# Reshaping a minibinder against a Burkholderiales hemerythrin

A tryptophan stands out on one helical face of this hemerythrin from Burkholderiales, set among alanines, valines and a phenylalanine, with charged residues nearby. That face is the site for a 94-residue minibinder. All structures and outcomes here are predicted rather than measured, and real binding may differ.

Target sequence: MPSPADTAGFVWSDDYALGHGSMDDTHHEFVACVNALLTTPDDDLERALDAFAEHAHHHFGDEDAAMRDTAYGSAGCHIDEHAAVLRSIDEVRAALAEGQPQVVRAFARALAGWFPEHVRVMDQGLARWLVQQQLGAAPVVIRRRLAVAA

Starting binder: NSSLRLFMLFLDFFLEYLADRGEENEDARRVARRMQELRRRLRENRDEEELKEILRELEEALEEMEDLLSDTGSSTPAALLRILLSMIKTIIRR

The predicted pose of the binder on its target:
Amino acid sequence: MPSPADTAGFVWSDDYALGHGSMDDTHHEFVACVNALLTTPDDDLERALDAFAEHAHHHFGDEDAAMRDTAYGSAGCHIDEHAAVLRSIDEVRAALAEGQPQVVRAFARALAGWFPEHVRVMDQGLARWLVQQQLGAAPVVIRRRLAVAA
Amino acid sequence: NSSLRLFMLFLDFFLEYLADRGEENEDARRVARRMQELRRRLRENRDEEELKEILRELEEALEEMEDLLSDTGSSTPAALLRILLSMIKTIIRR
Repeated sequence: MPSPADTAGFVWSDDYALGHGSMDDTHHEFVACVNALLTTPDDDLERALDAFAEHAHHHFGDEDAAMRDTAYGSAGCHIDEHAAVLRSIDEVRAALAEGQPQVVRAFARALAGWFPEHVRVMDQGLARWLVQQQLGAAPVVIRRRLAVAA
Repeated sequence: NSSLRLFMLFLDFFLEYLADRGEENEDARRVARRMQELRRRLRENRDEEELKEILRELEEALEEMEDLLSDTGSSTPAALLRILLSMIKTIIRR
């Protein structure tokens, strides 16, 4: 496995954009945090991991709340994936504290491979749903000839 | 699915890490070979019932590997195994 500097980093791609401003901004930050886990020297990895953890808790928490608050039909699987990442942070942090920085690099590589598909498959549907909830709040009136006695 | 994909990426790293280090324990080498075969079957699988069986066999192999490496304590393989076991147990519950 090459050193963190050999990974070429994990950088934002316009392919990840969903067209939902708040989610896109948060996803930019996610990519930057994961890239820091790949590229930050071992001596500074704890700070990079803390920054990622803070971001992930806020990011996934906001999405999970939005899914619950709107009764999004695909929320269960989506929330479970977020929970798996959050639980992994705890284990990765413990490994770093035990002097195993390679576990942090493994985690970051797994996230970099996971994120584009997660966004495209799950977050895209959520973004579309949330926009629809805002637009769909207005009643739909079907024009017809009501109360017309023949 | 994305949860299984994250697990598979972590598993890939774990198995490559073990291969690069050259595990001396014969039982651990046997379990690693079984995990590599299960990984291959998982990638090629198109059947939901077989998927669940492969995952259960993989969980059993991960647990066996954890037992075999338990006296190493704070090693990188042990930490990766804890993460893998956490992930696969969550995946199987669904």

At the start, binder helix 1 lays Leu6, Leu9 and Phe10 across the target's Ala106 to Trp114 stretch. Binder helix 4 runs past target Arg87, Glu91, Glu98, Gln100 and Val103.

## 1. Leu9, Ser75, Ala79 and Arg94

Putting threonine in place of Leu9, phenylalanine in place of Ser75, asparagine in place of Ala79 and lysine in place of Arg94 is predicted to disfavor binding. Leu9 originally rests on target Ala110 and Gly113, while the other three make glancing contact at most. Losing that leucine is a plausible cause, but the mutant cannot be placed reliably on the target, and the swaps cannot be separated.

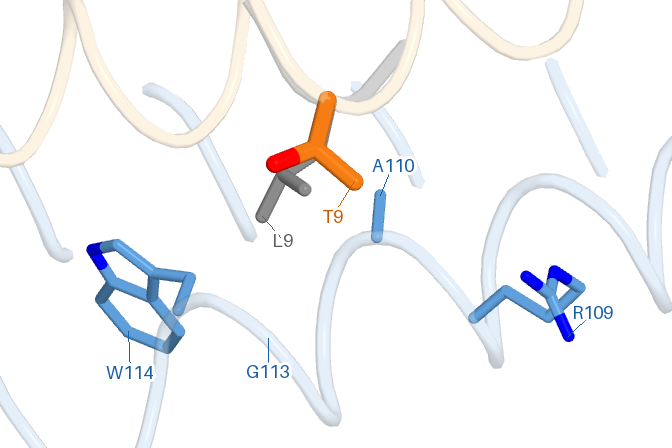
Threonine (orange) in place of Leu9 (gray), with target Arg109, Ala110, Gly113 and Trp114 (blue). In every panel, a dashed line is a polar contact in that particular model; the description keeps to bonds found in a majority of the models.

## 2. Thr76

With tyrosine in place of Thr76, predicted binding falls. The threonine hydrogen-bonds to target Gln100, partly through backbone, and leans on target Val103. The mutant has no dependable docking geometry, so I can only infer that a large ring fits poorly where a short polar side chain sits.

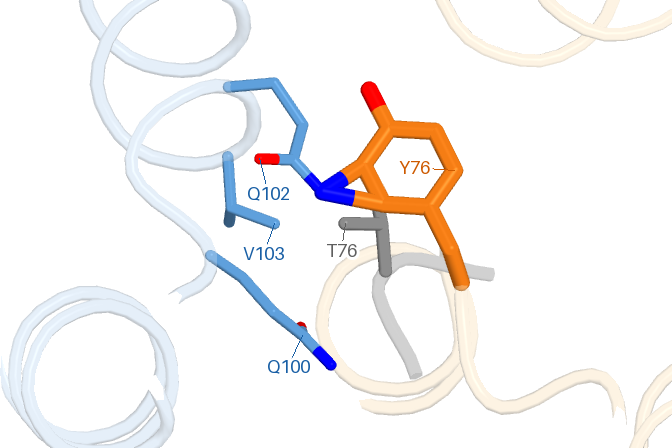
Tyrosine in place of Thr76, with target Gln100, Gln102 and Val103.

## 3. Arg5, Arg21, Ser74 and Thr76

Consider glycine in place of Arg5, glutamine in place of Arg21, lysine in place of Ser74 and aspartate in place of Thr76. Relative to the running best, still the starting design, expected affinity is lowered. Beforehand, Arg5 touches target Glu117, Ser74 and Thr76 both bond to target Gln100, and Arg21 has no lasting partner. The mutant's placement is uncertain; glycine may loosen helix 1, or the hold on Gln100 may suffer.

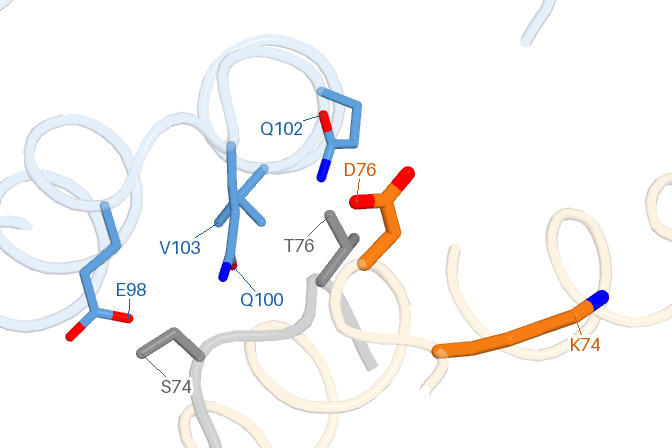
Aspartate in place of Thr76 and lysine in place of Ser74, with target Glu98, Gln100, Gln102 and Val103.

## 4. Phe13

Glutamate in place of Phe13, within the binding region, strongly favors binding in the prediction. The phenylalanine lies against target Met1 and Ala106. Glutamate keeps the Ala106 contact and adds packing and a salt bridge with target Arg109. That charge pairing probably explains the gain, which comes even though binder Ser74 lets go of target Glu98 and Gln100. This mutant becomes the running best.

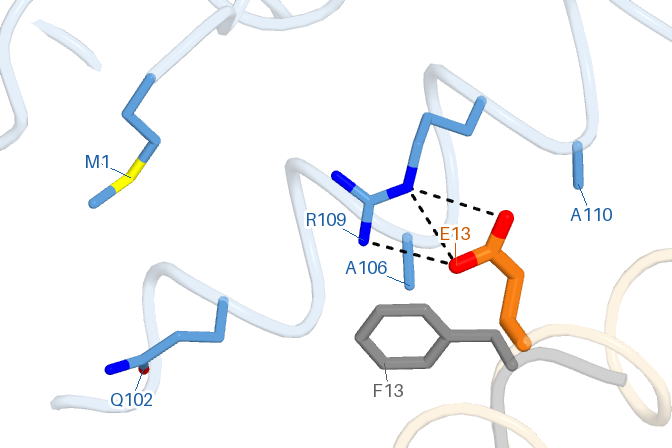
Glutamate in place of Phe13, with target Met1, Ala106, Arg109 and Ala110.

## 5. Ser86

With lysine in place of Ser86, modelled binding rises. Serine makes no consistent contact, whereas lysine is long enough to lie along target Glu91 and form a salt bridge, the likely source of the benefit. Elsewhere, binder Ile83 picks up target Val92, and binder Phe10 loses target Ala110. Lys86 is carried forward alongside Glu13.

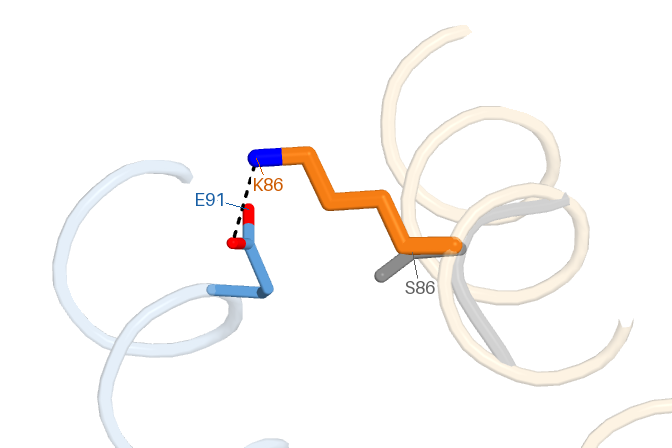
Lysine in place of Ser86, with target Glu91.

## 6. Ser2, Ser3, Glu13 and Ile83

Consider lysine in place of Ser2, tyrosine in place of Ser3, aspartate in place of Glu13 and lysine in place of Ile83. Against the running best, computed affinity is sharply lowered. Ser2 normally contacts target Cys77 and Glu81, Ser3 grazes target Asp80 and Glu81, Glu13 pairs with target Arg109, and Ile83 covers target Glu91 and Val92. No convincing complex emerges for the mutant. Aspartate may be too short for the bridge, and lysine may put charge against the valine, but neither is tested alone.

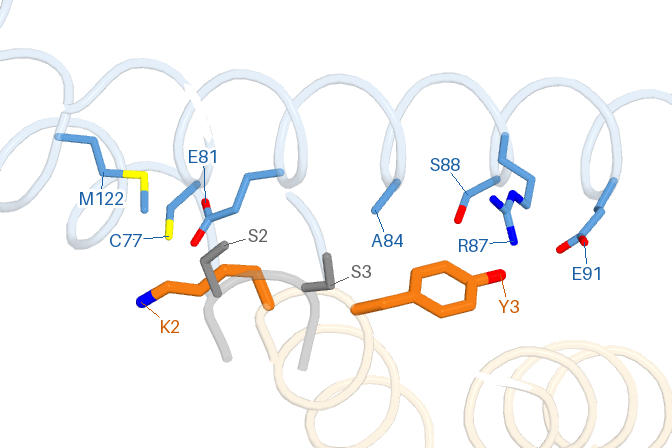
Lysine in place of Ser2 and tyrosine in place of Ser3, with target residues including Cys77, Glu81, Ala84 and Arg87.

## 7. Arg21

Leucine in place of Arg21 has a neutral influence on predicted binding. Neither side chain holds a contact with the target from this far along helix 1, which probably explains the indifference. Binder Ser74 gains a hydrogen bond to target Gln100 without evident benefit, and the swap is not kept.

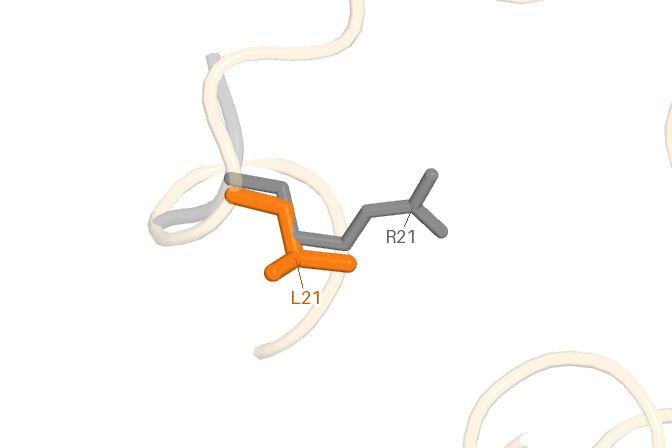
Leucine in place of Arg21, with no target residue near enough to show.

## 8. Ser75

With methionine in place of Ser75, expected binding falls. In the running best, this serine touches target Gln100 and hydrogen-bonds to it. Methionine preserves the touch but loses the bond, suggesting that nonpolar bulk is a poor substitute for a hydroxyl beside this target loop.

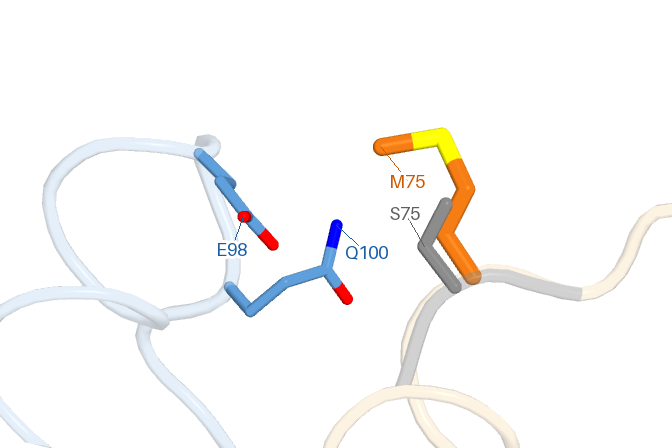
Methionine in place of Ser75, with target Glu98 and Gln100.

## 9. Phe10

Consider asparagine in place of Phe10. Relative to the running best, predicted affinity is lowered. The phenylalanine sits against target Phe107. Asparagine instead hydrogen-bonds to target Arg109 and the backbone of target Ala106, and the binder docks differently. My reading is that nonpolar contact with Phe107 helps seat helix 1, and the new polar bonds do not make up for it.

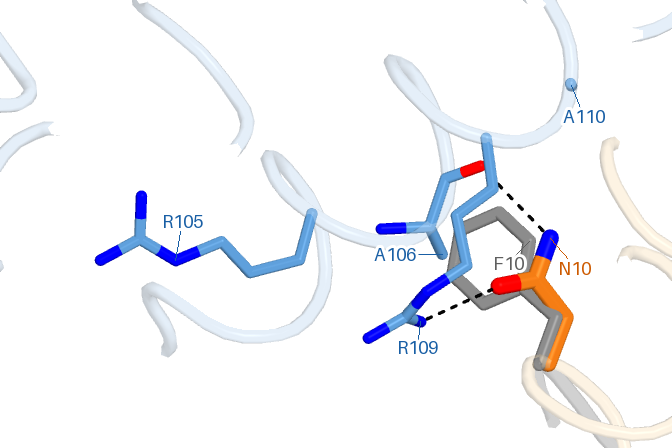
Asparagine in place of Phe10, with the old binder superposed on the new pose beside target Arg105, Ala106, Arg109 and Ala110.

## 10. Ile83

Proline in place of Ile83, within the binding region, strongly disfavors modelled binding. Isoleucine reaches target Glu91 and Val92, proline only Glu91. Binder Ala79 gains target Gln100, while binder Leu6 slips off target Ala84. Proline lacks the amide hydrogen that a helix needs, so distortion of helix 4 probably compounds the lost packing.

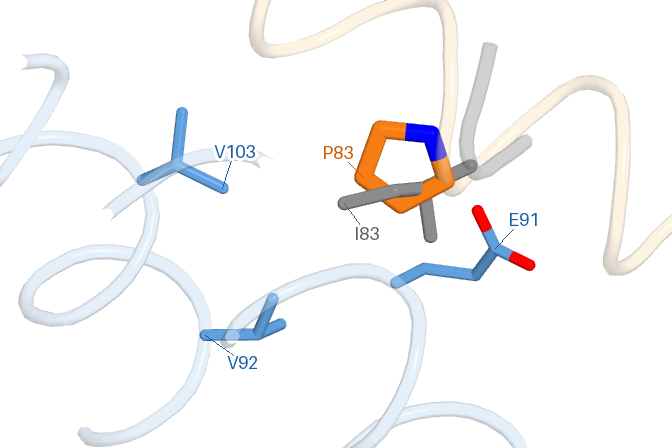
Proline in place of Ile83, with target Glu91, Val92 and Val103.

## 11. Leu9

With valine in place of Leu9, computed binding falls. Leucine spans target Ala110, Gly113 and Trp114, but valine retains only Ala110. Binder Phe10 gains that same alanine, and binder Ile83 loses target Val92. Shorter reach may be responsible, as may valine's beta branch, which is less comfortable in a helix.

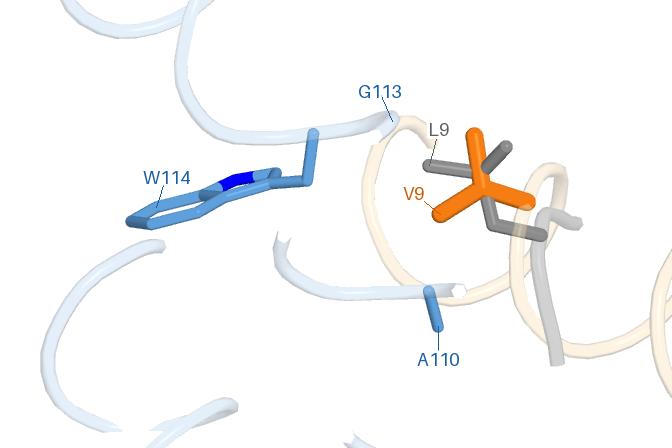
Valine in place of Leu9, with target Ala110, Gly113 and Trp114.

## 12. Ser3

Consider aspartate in place of Ser3. Compared with the running best, expected affinity is neither appreciably raised nor lowered. Serine only brushes target Asp80 and Glu81, while aspartate forms a salt bridge with target Arg87. The contacts do not explain why this brings no gain; perhaps the neighboring acids offset it. Serine stays.

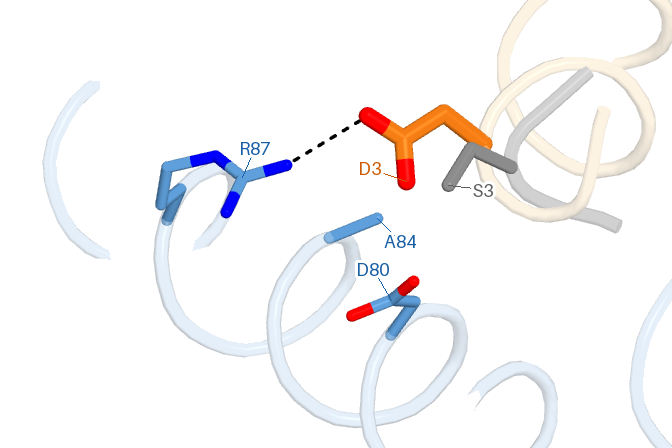
Aspartate in place of Ser3, with target Asp80, Ala84 and Arg87.

## 13. Ser2, Leu6, Leu9 and Thr90

Together, glycine in place of Ser2, glutamine in place of Leu6, isoleucine in place of Leu9 and tryptophan in place of Thr90 are predicted to disfavor binding heavily. Before the swaps, Leu6 nestles among target Ala84, Val85 and Trp114, and Leu9 also meets that tryptophan. Ser2 bonds to the backbone of target Cys77, and Thr90 skims target Arg87. The mutant's position is unresolved. I suspect polar glutamine on a hydrophobic patch, though any of the swaps could contribute.

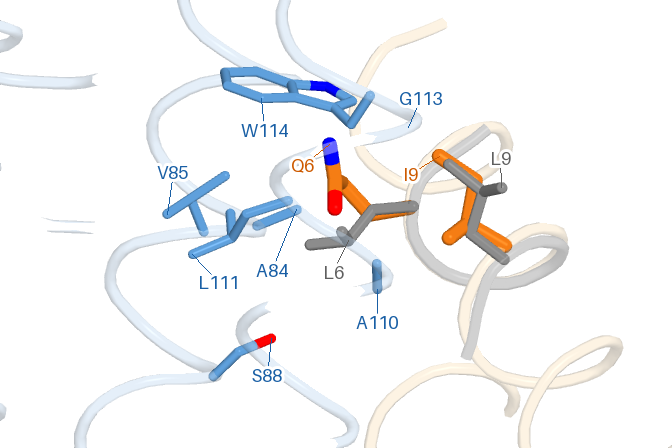
Glutamine in place of Leu6 and isoleucine in place of Leu9, superposed on the earlier pose beside target Ala84, Val85, Ala110, Gly113 and Trp114.

## 14. Ser3, Leu6, Leu9 and Phe10

With glycine in place of Ser3, phenylalanine in place of Leu6, alanine in place of Leu9 and methionine in place of Phe10, predicted binding rises. Phe6 keeps the leucine's contacts with target Ala84, Val85 and Trp114 and extends to Phe107, Ala110 and Leu111. Met10 retains target Phe107 and adds Ala110, Ala9 touches only Ala110, and Gly3 remains peripheral. Binder Arg5 takes over from Ser2 against target Glu81, while binder Glu13 and Leu80 gain target Ala110 and Ala106, respectively.

The larger ring may fill the patch well enough to permit a small residue at position 9, but the credit belongs to the combination. All four swaps enter the running best.

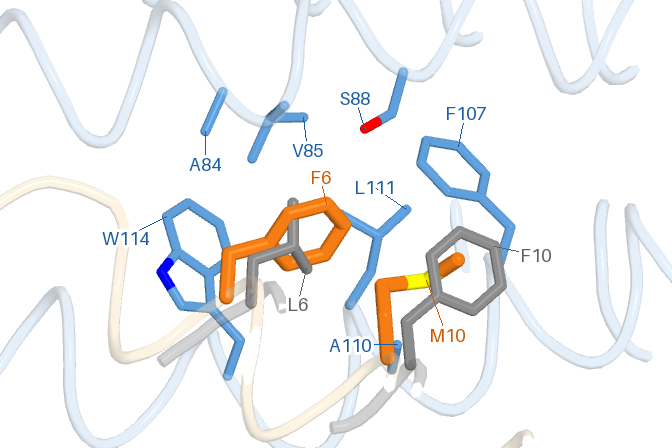
Phenylalanine in place of Leu6 and methionine in place of Phe10, with target Ala84, Val85, Phe107, Ala110, Leu111 and Trp114.

## 15. Ser75

Consider lysine in place of Ser75. Relative to the running best, modelled affinity is essentially unchanged. The serine now scarcely reaches target Gln100, and lysine rests against it. Unlike the earlier methionine, lysine has no serine hydrogen bond to displace, which may be why it is tolerated. It is not carried forward.

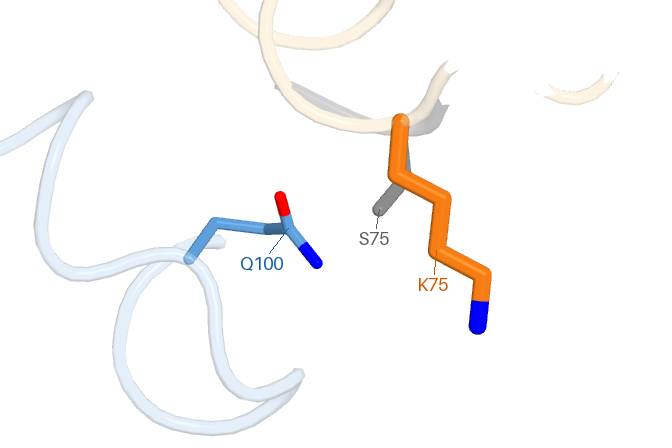
Lysine in place of Ser75, with target Gln100.

## The resulting design and what the target wants

The best design overall is mutant 14, which carries Gly3, Phe6, Ala9, Met10, Glu13 and Lys86. It has a confidently modelled interface and is predicted to bind far better than the starting binder.

Final binder: NSGLRFFMAMLDEFLEYLADRGEENEDARRVARRMQELRRRLRENRDEEELKEILRELEEALEEMEDLLSDTGSSTPAALLRILLKMIKTIIRR

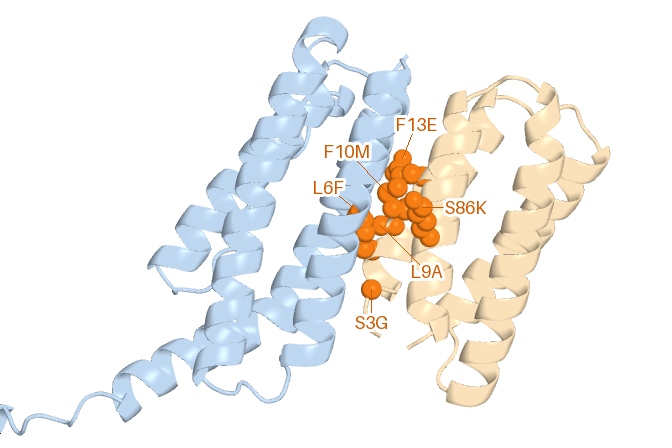
The final complex, with the target pale blue, the binder pale orange and side chains that differ from the start as orange spheres.

The predictions favor a hydrophobic center flanked by matched charges. On binder helix 1, that means large nonpolar residues at positions 6 and 10 against the target's Trp114 and Phe107 patch, and glutamate at 13 for target Arg109. Position 9 does better with leucine than valine, though alanine serves alongside Phe6 and Met10.

On binder helix 4, they favor threonine at 76 for target Gln100, isoleucine at 83 against target Val92, and lysine at 86 for target Glu91. Binder Arg5, Arg82 and Arg94 also pair with target Glu81, Glu98 and Asp80, respectively, though none is tested alone.

They argue against proline at binder position 83, asparagine at 10, tyrosine at 76, and methionine at 75 where it costs a hydrogen bond. An extra peripheral contact, even a salt bridge from position 3, is not by itself expected to strengthen binding.